# Minibinder design against an Aliarcobacter phage tail assembly protein

Target sequence: MKKNEVPTTVEKQEQQTQEVKKAVIPLPPFKEIELPYAGKTVKMRKPIVRDVKALANITNQEIKTYHLISNLTGLSMDEIDMLDYPDFSVLNKELESFL

Starting minibinder: NQHQQQQKNKKYFKKMLKQFQQQHQQLPLTKKEFNFSKFLIGLFQRYFNYLEDAIENGRPDDDIQELEDDLQFLVNELTELFDAVKARQ

The two are predicted to dock like this:
Amino acid sequence: MKKNEVPTTVEKQEQQTQEVKKAVIPLPPFKEIELPYAGKTVKMRKPIVRDVKALANITNQEIKTYHLISNLTGLSMDEIDMLDYPDFSVLNKELESFL
Amino acid sequence: NQHQQQQKNKKYFKKMLKQFQQQHQQLPLTKKEFNFSKFLIGLFQRYFNYLEDAIENGRPDDDIQELEDDLQFLVNELTELFDAVKARQ
């Protein structure tokens, strides 16, 4: 029994290993952070330089940190202000872990 | 040439990173200043790693330039923060 081989002239499409060019900065992943005193989990996005640029109009360092956490987690400033200190401390530590 | 300039810029940013790490350890920072400068230095380190990878892998010059601009912004932020601490000593 003869195998049918069809000669195929297929123009080799040059594989573009370069897909649509993305910024060299990867899309930021998030991590889930458990807040032990609130008994809930919040998502914190990995920070990028744009997040720091968004703080340019804020002179007070403590307020900058609050806004940064708010932008990364989606928690409102009021929600962050209402956190028990150990939960706020967890969020502060998690900024460091993105290093 | 552009590649040689990129290598010079990489050396500059590596030197700045080391200087900021030293200042972070030596200056009398408040707790909030310490935490925020630690965050900025961590972000600087990560973007420096992106720059090294981009140069090594031959990414487009515009991509490399964008990373350098972001690193320079962080240099400016850290310099302003540490200069303010020094001025109040």

Every structure and binding outcome here is computed, not measured.

Step 1. Does L40E/E77T weaken binding relative to the starting design, which serves as the reference until a variant beats it? Prediction: No, binding looks unaffected, and the reference stays. Binder L40, in helix 2, rests against target V52, which E40 only grazes. In helix 3, T77 loses the faint contact of E77 with target K64. Binder F36 and F39 pick up target L68 and L99, which may offset losses such as the salt bridge from binder K38 to target E96.

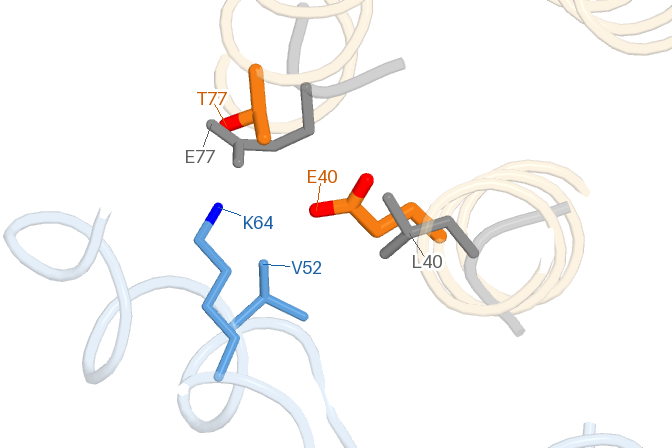
L40E/E77T near target V52 and K64, with old side chains gray, new ones orange and target residues blue. The close-ups each come from a single predicted structure, whose polar contacts are dashed; the text counts only contacts that most of the models share.

Step 2. I only have budget for variants that improve binding. Does F36V/L67P qualify? Prediction: It doesn't; binding falls sharply. Binder F36 in helix 2 lies against target L55, Q61 and K64, and L67 in helix 3 covers target V24 and I25. The variant cannot be placed reliably. Valine offers less surface and proline tends to break helices, so either could be responsible.

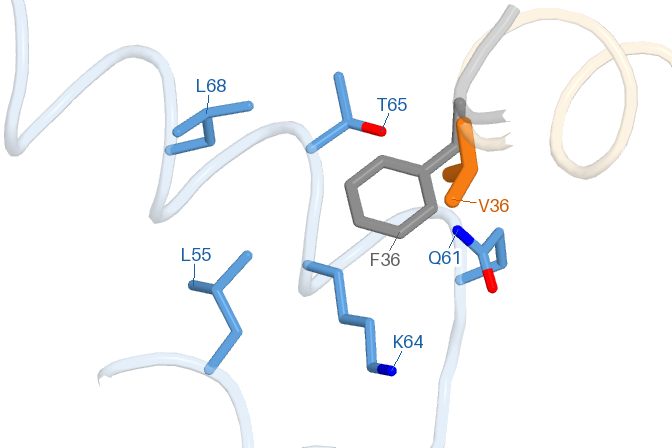
F36V overlaid on the reference pose, near target L55, Q61, K64 and L68.

Step 3. Tell me plainly: does D70E/F73R help or harm binding? Prediction: It harms it greatly. In helix 3, binder D70 forms a salt bridge with target K53, while F73 covers target V49, V52 and K53. No dependable complex emerges for the variant. Arginine plausibly suits neither the nonpolar valines nor the positive lysine, though its effect is not isolated.

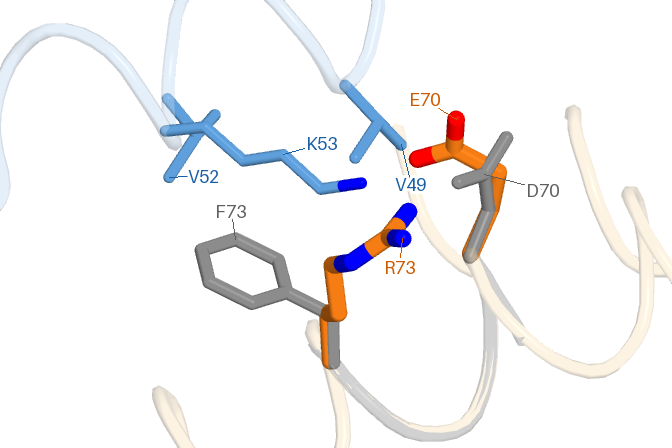
D70E/F73R overlaid on the reference pose, near target V49, V52 and K53.

Step 4. Does F39L/Y47D give better affinity than the reference has? Prediction: No, far poorer affinity. In helix 2, binder F39 meets target P47, V52, L68 and L95. Binder Y47 touches target I25 and V49 and hydrogen-bonds to the V49 backbone. The variant's placement is uncertain, but losing both rings and bringing a charge to a nonpolar patch are likely costs.

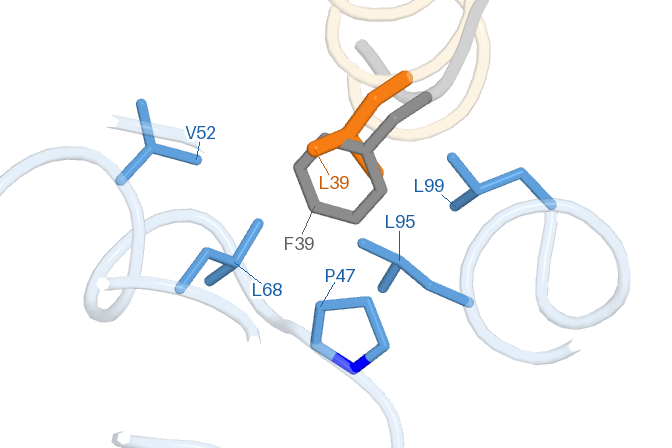
F39L among target P47, V52, L68, L95 and L99.

Step 5. Judge the D63E/L81F variant: does binding drop? Prediction: No, it holds steady, and the reference is unchanged. Binder D63 leans on target V24, and L81 just brushes target Q61. Neither replacement keeps a lasting contact, suggesting that these outlying helix 3 positions contribute little.

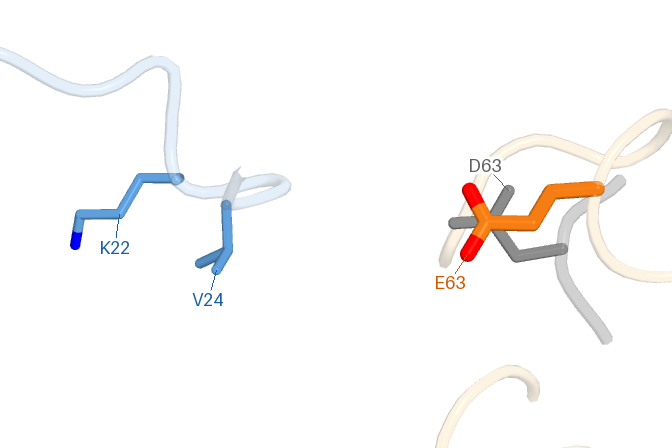
D63E beside target K22 and V24.

Step 6. Claim: the L43M variant and the reference bind about equally. True or false? Prediction: False; the variant binds worse. Binder L43, in helix 2, sits against target I48 and V49. Methionine keeps these and also reaches target P47 and V52, so the contacts alone do not explain the loss. Its more flexible chain may cost more to hold in place.

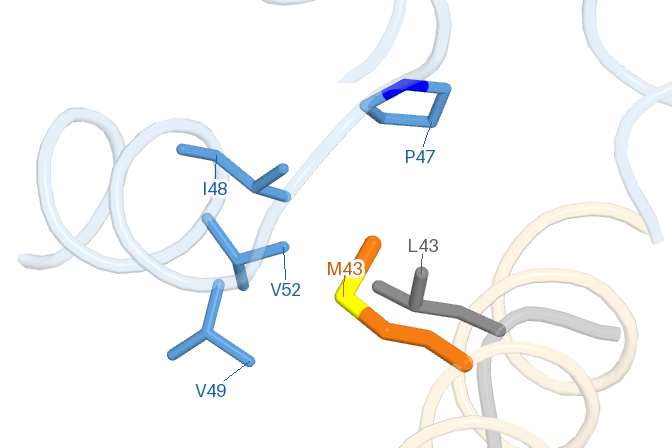
L43M with target P47, I48, V49 and V52.

Step 7. Does L43Y weaken binding? Prediction: Yes, severely. Leucine's fit against target I48 and V49 gives way to a complex that cannot be modelled with confidence. Together with the methionine result, this suggests a site selective for shape, with little room for a ring and its polar hydroxyl.

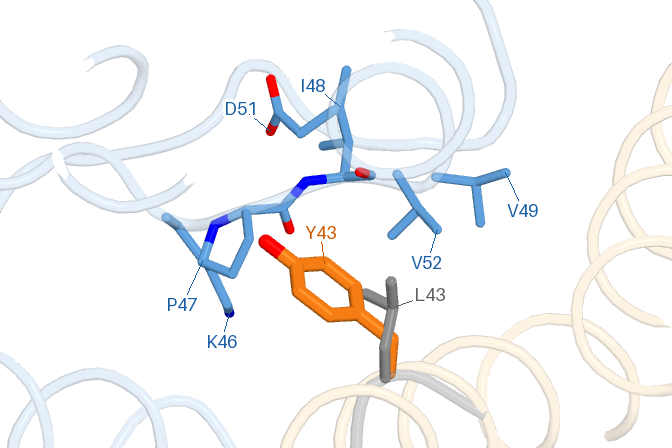
L43Y overlaid on the reference pose, near target P47, I48, V49 and V52.

Step 8. With budget only for improved binding, does G42E qualify? Prediction: It qualifies; binding goes up, and this becomes the reference. Binder G42, in helix 2, skims target L99, while E42 has no stable partner on the target. Binder F39 gains target L99 and binder E66 gains target I25, although binder K32 and F36 lose contacts. The benefit may be indirect, since glutamate favors a helix more than glycine does.

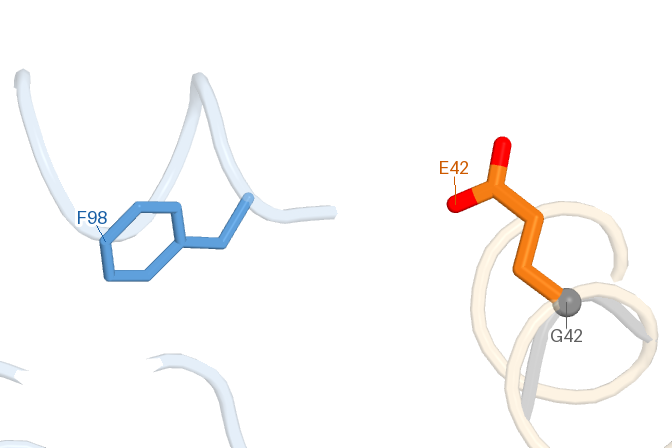
G42E near target F98, with the earlier binder overlaid on the variant's pose.

Step 9. Plainly, does F36W/F39M help or harm binding? Prediction: It helps, and both changes join G42E in the reference. Binder F36 has no persistent contact going into this step, whereas W36 reaches target L55, Q61, K64 and L68. Binder M39 keeps phenylalanine's contacts with target P47 and L99 but gives up V52. The larger ring may fill space while methionine adapts nearby, but neither can be credited alone.

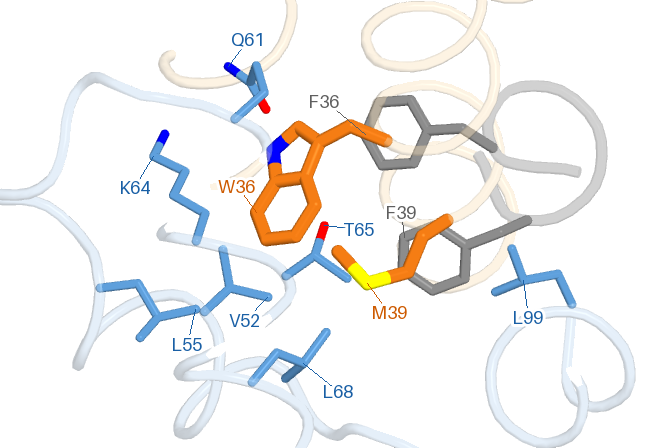
F36W/F39M with target V52, L55, Q61, K64, L68 and L99.

Step 10. Does D70E/F73Y give better affinity than the reference has? Prediction: Yes, better affinity, and both changes carry forward. Binder E70 preserves the contact with target V49 and the salt bridge to K53. Binder Y73 stays on target V49 and K53 but leaves V52. Elsewhere, binder R59 regains a hydrogen bond to the target K22 backbone. D70E also appears in step 3, so the contrast points to an aromatic ring suiting position 73 far better than arginine.

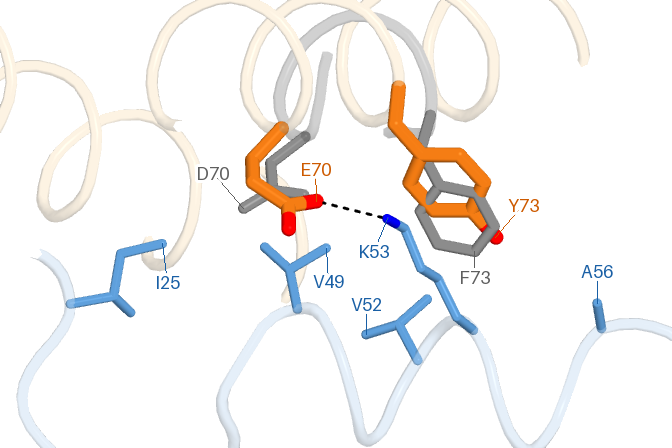
D70E/F73Y with target I25, V49, V52, K53 and A56.

Step 11. Judge the L40F/L43V variant: does binding drop? Prediction: Yes, it drops steeply. Binder F40 still meets target V52, and V43 keeps target I48 and V49 while adding P47. These contacts do not account for the decline. The ring may crowd the interface, or the shorter, beta-branched valine may fit the helix poorly.

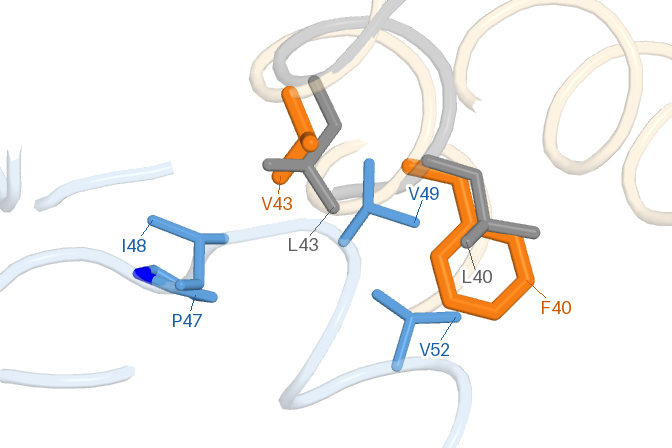
L40F/L43V with target P47, I48, V49 and V52.

Step 12. Claim: the R46W variant and the reference bind about equally. True or false? Prediction: False; the variant binds far worse. Binder R46, in helix 2, hydrogen-bonds to the backbone of target P47. Tryptophan trades that bond for contact with target I25, P28 and I48, and binder R59 loses its bond to target K22. Extra nonpolar surface apparently cannot replace these polar links.

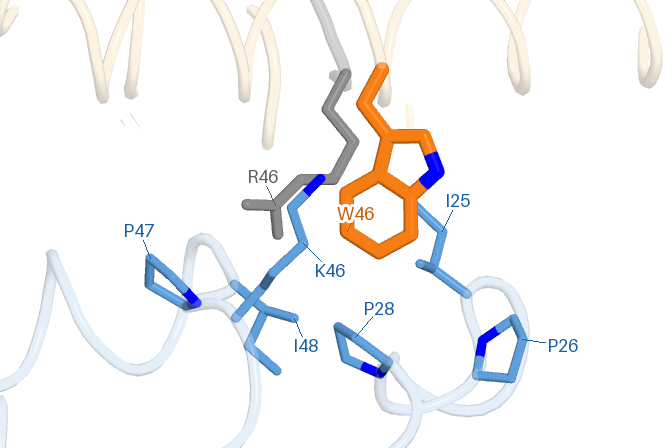
R46W with target I25, P28, P47 and I48.

Step 13. Does Y50F/R59E weaken binding? Prediction: Yes, it does. Binder Y50, in helix 2, spans target I25 and P26, but F50 retains only I25. In the binder's loop, R59 touches target V24 and bonds to the K22 backbone, while E59 does neither. Glutamate cannot donate a hydrogen bond as arginine does, though the missing tyrosine hydroxyl may also matter.

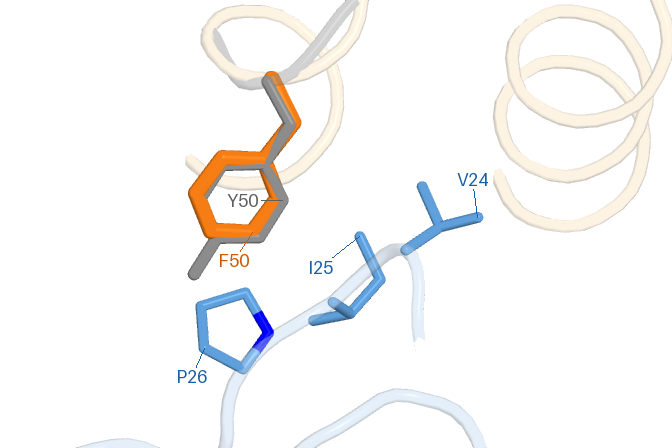
Y50F beside target V24, I25 and P26.

Step 14. My budget covers only variants that improve binding. Does N35H/L74M qualify? Prediction: It doesn't; binding goes down. In helix 2, binder N35 grazes target L99, and H35 grazes E96 as well. In helix 3, both L74 and M74 contact target V49. Such similar contacts leave the cause unclear, although methionine may again fit less snugly than leucine.

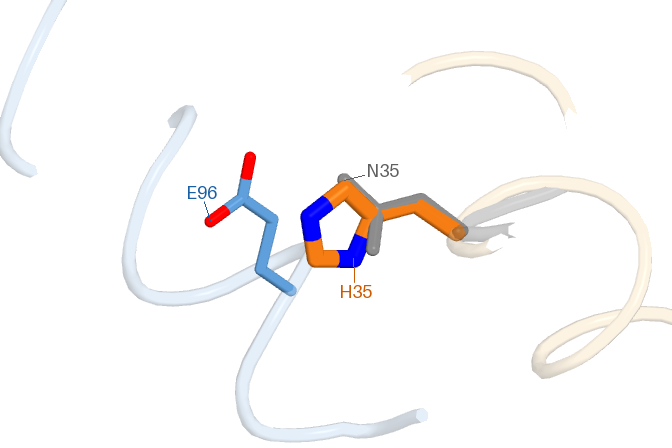
N35H near target E96, with the earlier binder overlaid on the variant's pose.

Step 15. Tell me plainly: does M39R/R46L help or harm binding? Prediction: It harms it badly. Binder M39 lies against target P47 and L99, and binder R46 bonds to the P47 backbone. The variant has no trustworthy placement, perhaps because it puts a charge at a nonpolar site while removing a hydrogen-bond donor nearby.

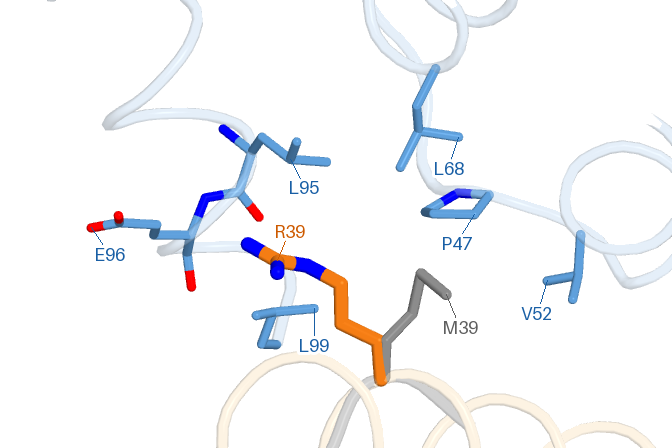
M39R overlaid on the reference pose, near target P47, V52, L95 and L99.

Step 16. Does K38E/E66Q give better affinity than the reference has? Prediction: No, about equal affinity, so neither change is kept. Binder position 38, in helix 2, still touches target L99, and position 66, in helix 3, still touches target I25. Neither forms a salt bridge with the target in the reference, which may explain the tolerance for altered charge.

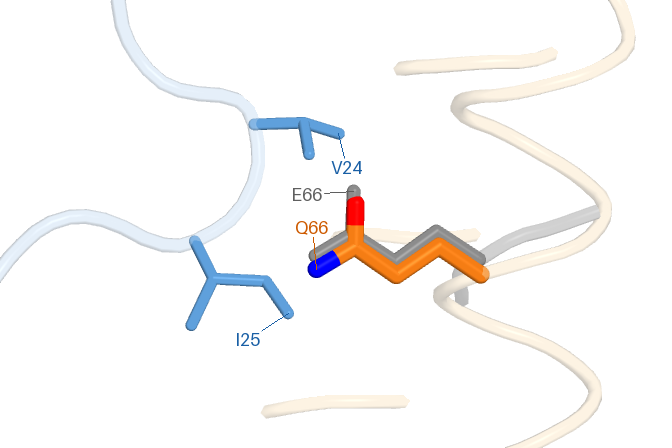
E66Q beside target V24 and I25.

Step 17. Judge the R46Q/Y73I variant: does binding drop? Prediction: Yes, by a large margin. Binder Q46 loses the bond to target P47. Binder I73 still meets target V49 and K53, but the binder shifts, parting its Y50 from target P26 and its R59 from target K22. Glutamine's shorter reach, the lost ring or both could be the cause.

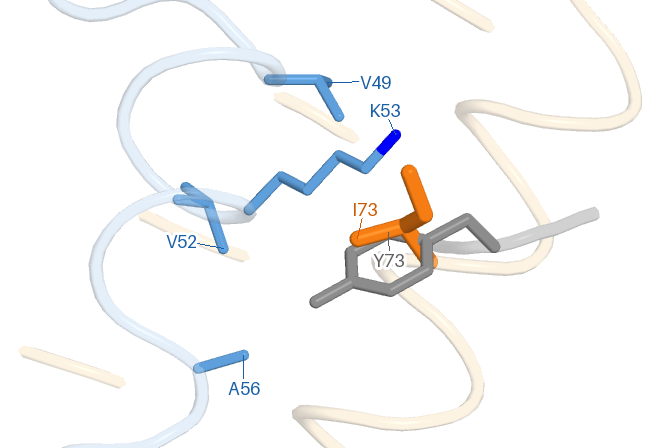
Y73I with target V49, V52, K53 and A56.

Step 18. Claim: the L40M/L74Q variant and the reference bind about equally. True or false? Prediction: False; the variant binds much worse. Binder L40 and L74 cover target V52 and V49 respectively, and the variant finds no convincing bound position. Since position 40 accepts glutamate in step 1, polar glutamine beside target V49 is the likelier cause, though it is not tested alone.

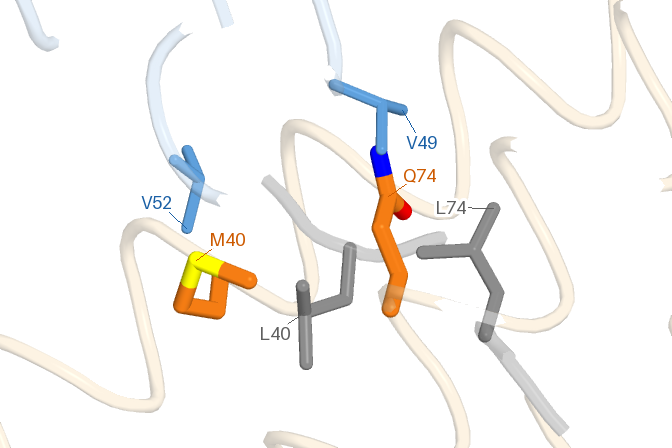
L40M/L74Q with target V49 and V52.

The best design is the reference from step 10, carrying F36W/F39M/G42E/D70E/F73Y, and it is predicted to bind far better than the starting design.

Final sequence: NQHQQQQKNKKYFKKMLKQFQQQHQQLPLTKKEFNWSKMLIELFQRYFNYLEDAIENGRPDDDIQELEDELQYLVNELTELFDAVKARQ

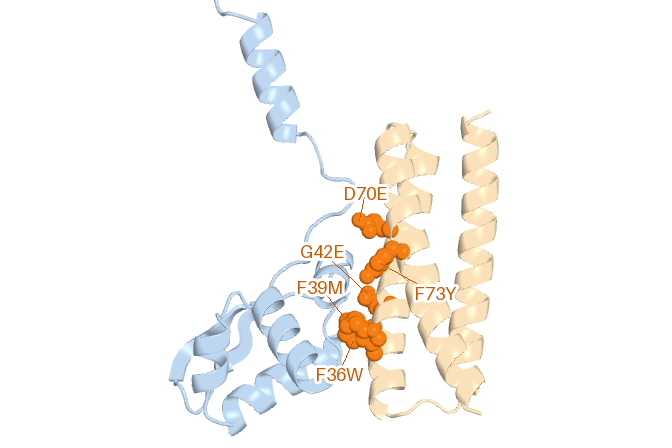
The final complex, with the target pale blue, the binder pale orange and side chains that differ from the start as orange spheres.

The predictions favor a binder whose helices 2 and 3 present a largely nonpolar face to target V24 to P26 and P47 to L55. On the binder, that means leucine at 43, and probably at 67 and 74, with tyrosines at 47, 50 and 73. Tryptophan at 36 paired with methionine at 39 serves the region around target L55 and L99.

The favored polar links are binder R46 and R59 to the target backbone at P47 and K22, and an acidic residue at binder position 70 to target K53. Glutamate is preferred over glycine at 42, possibly as helix support, while binder positions 38, 63, 66, 77 and 81 tolerate the changes tried. The predictions argue most directly against replacing binder L43 or R46. Less certainly, because the changes come in pairs, they discourage charge at 39, 47 or 73, a polar residue at 74 and proline within helix 3.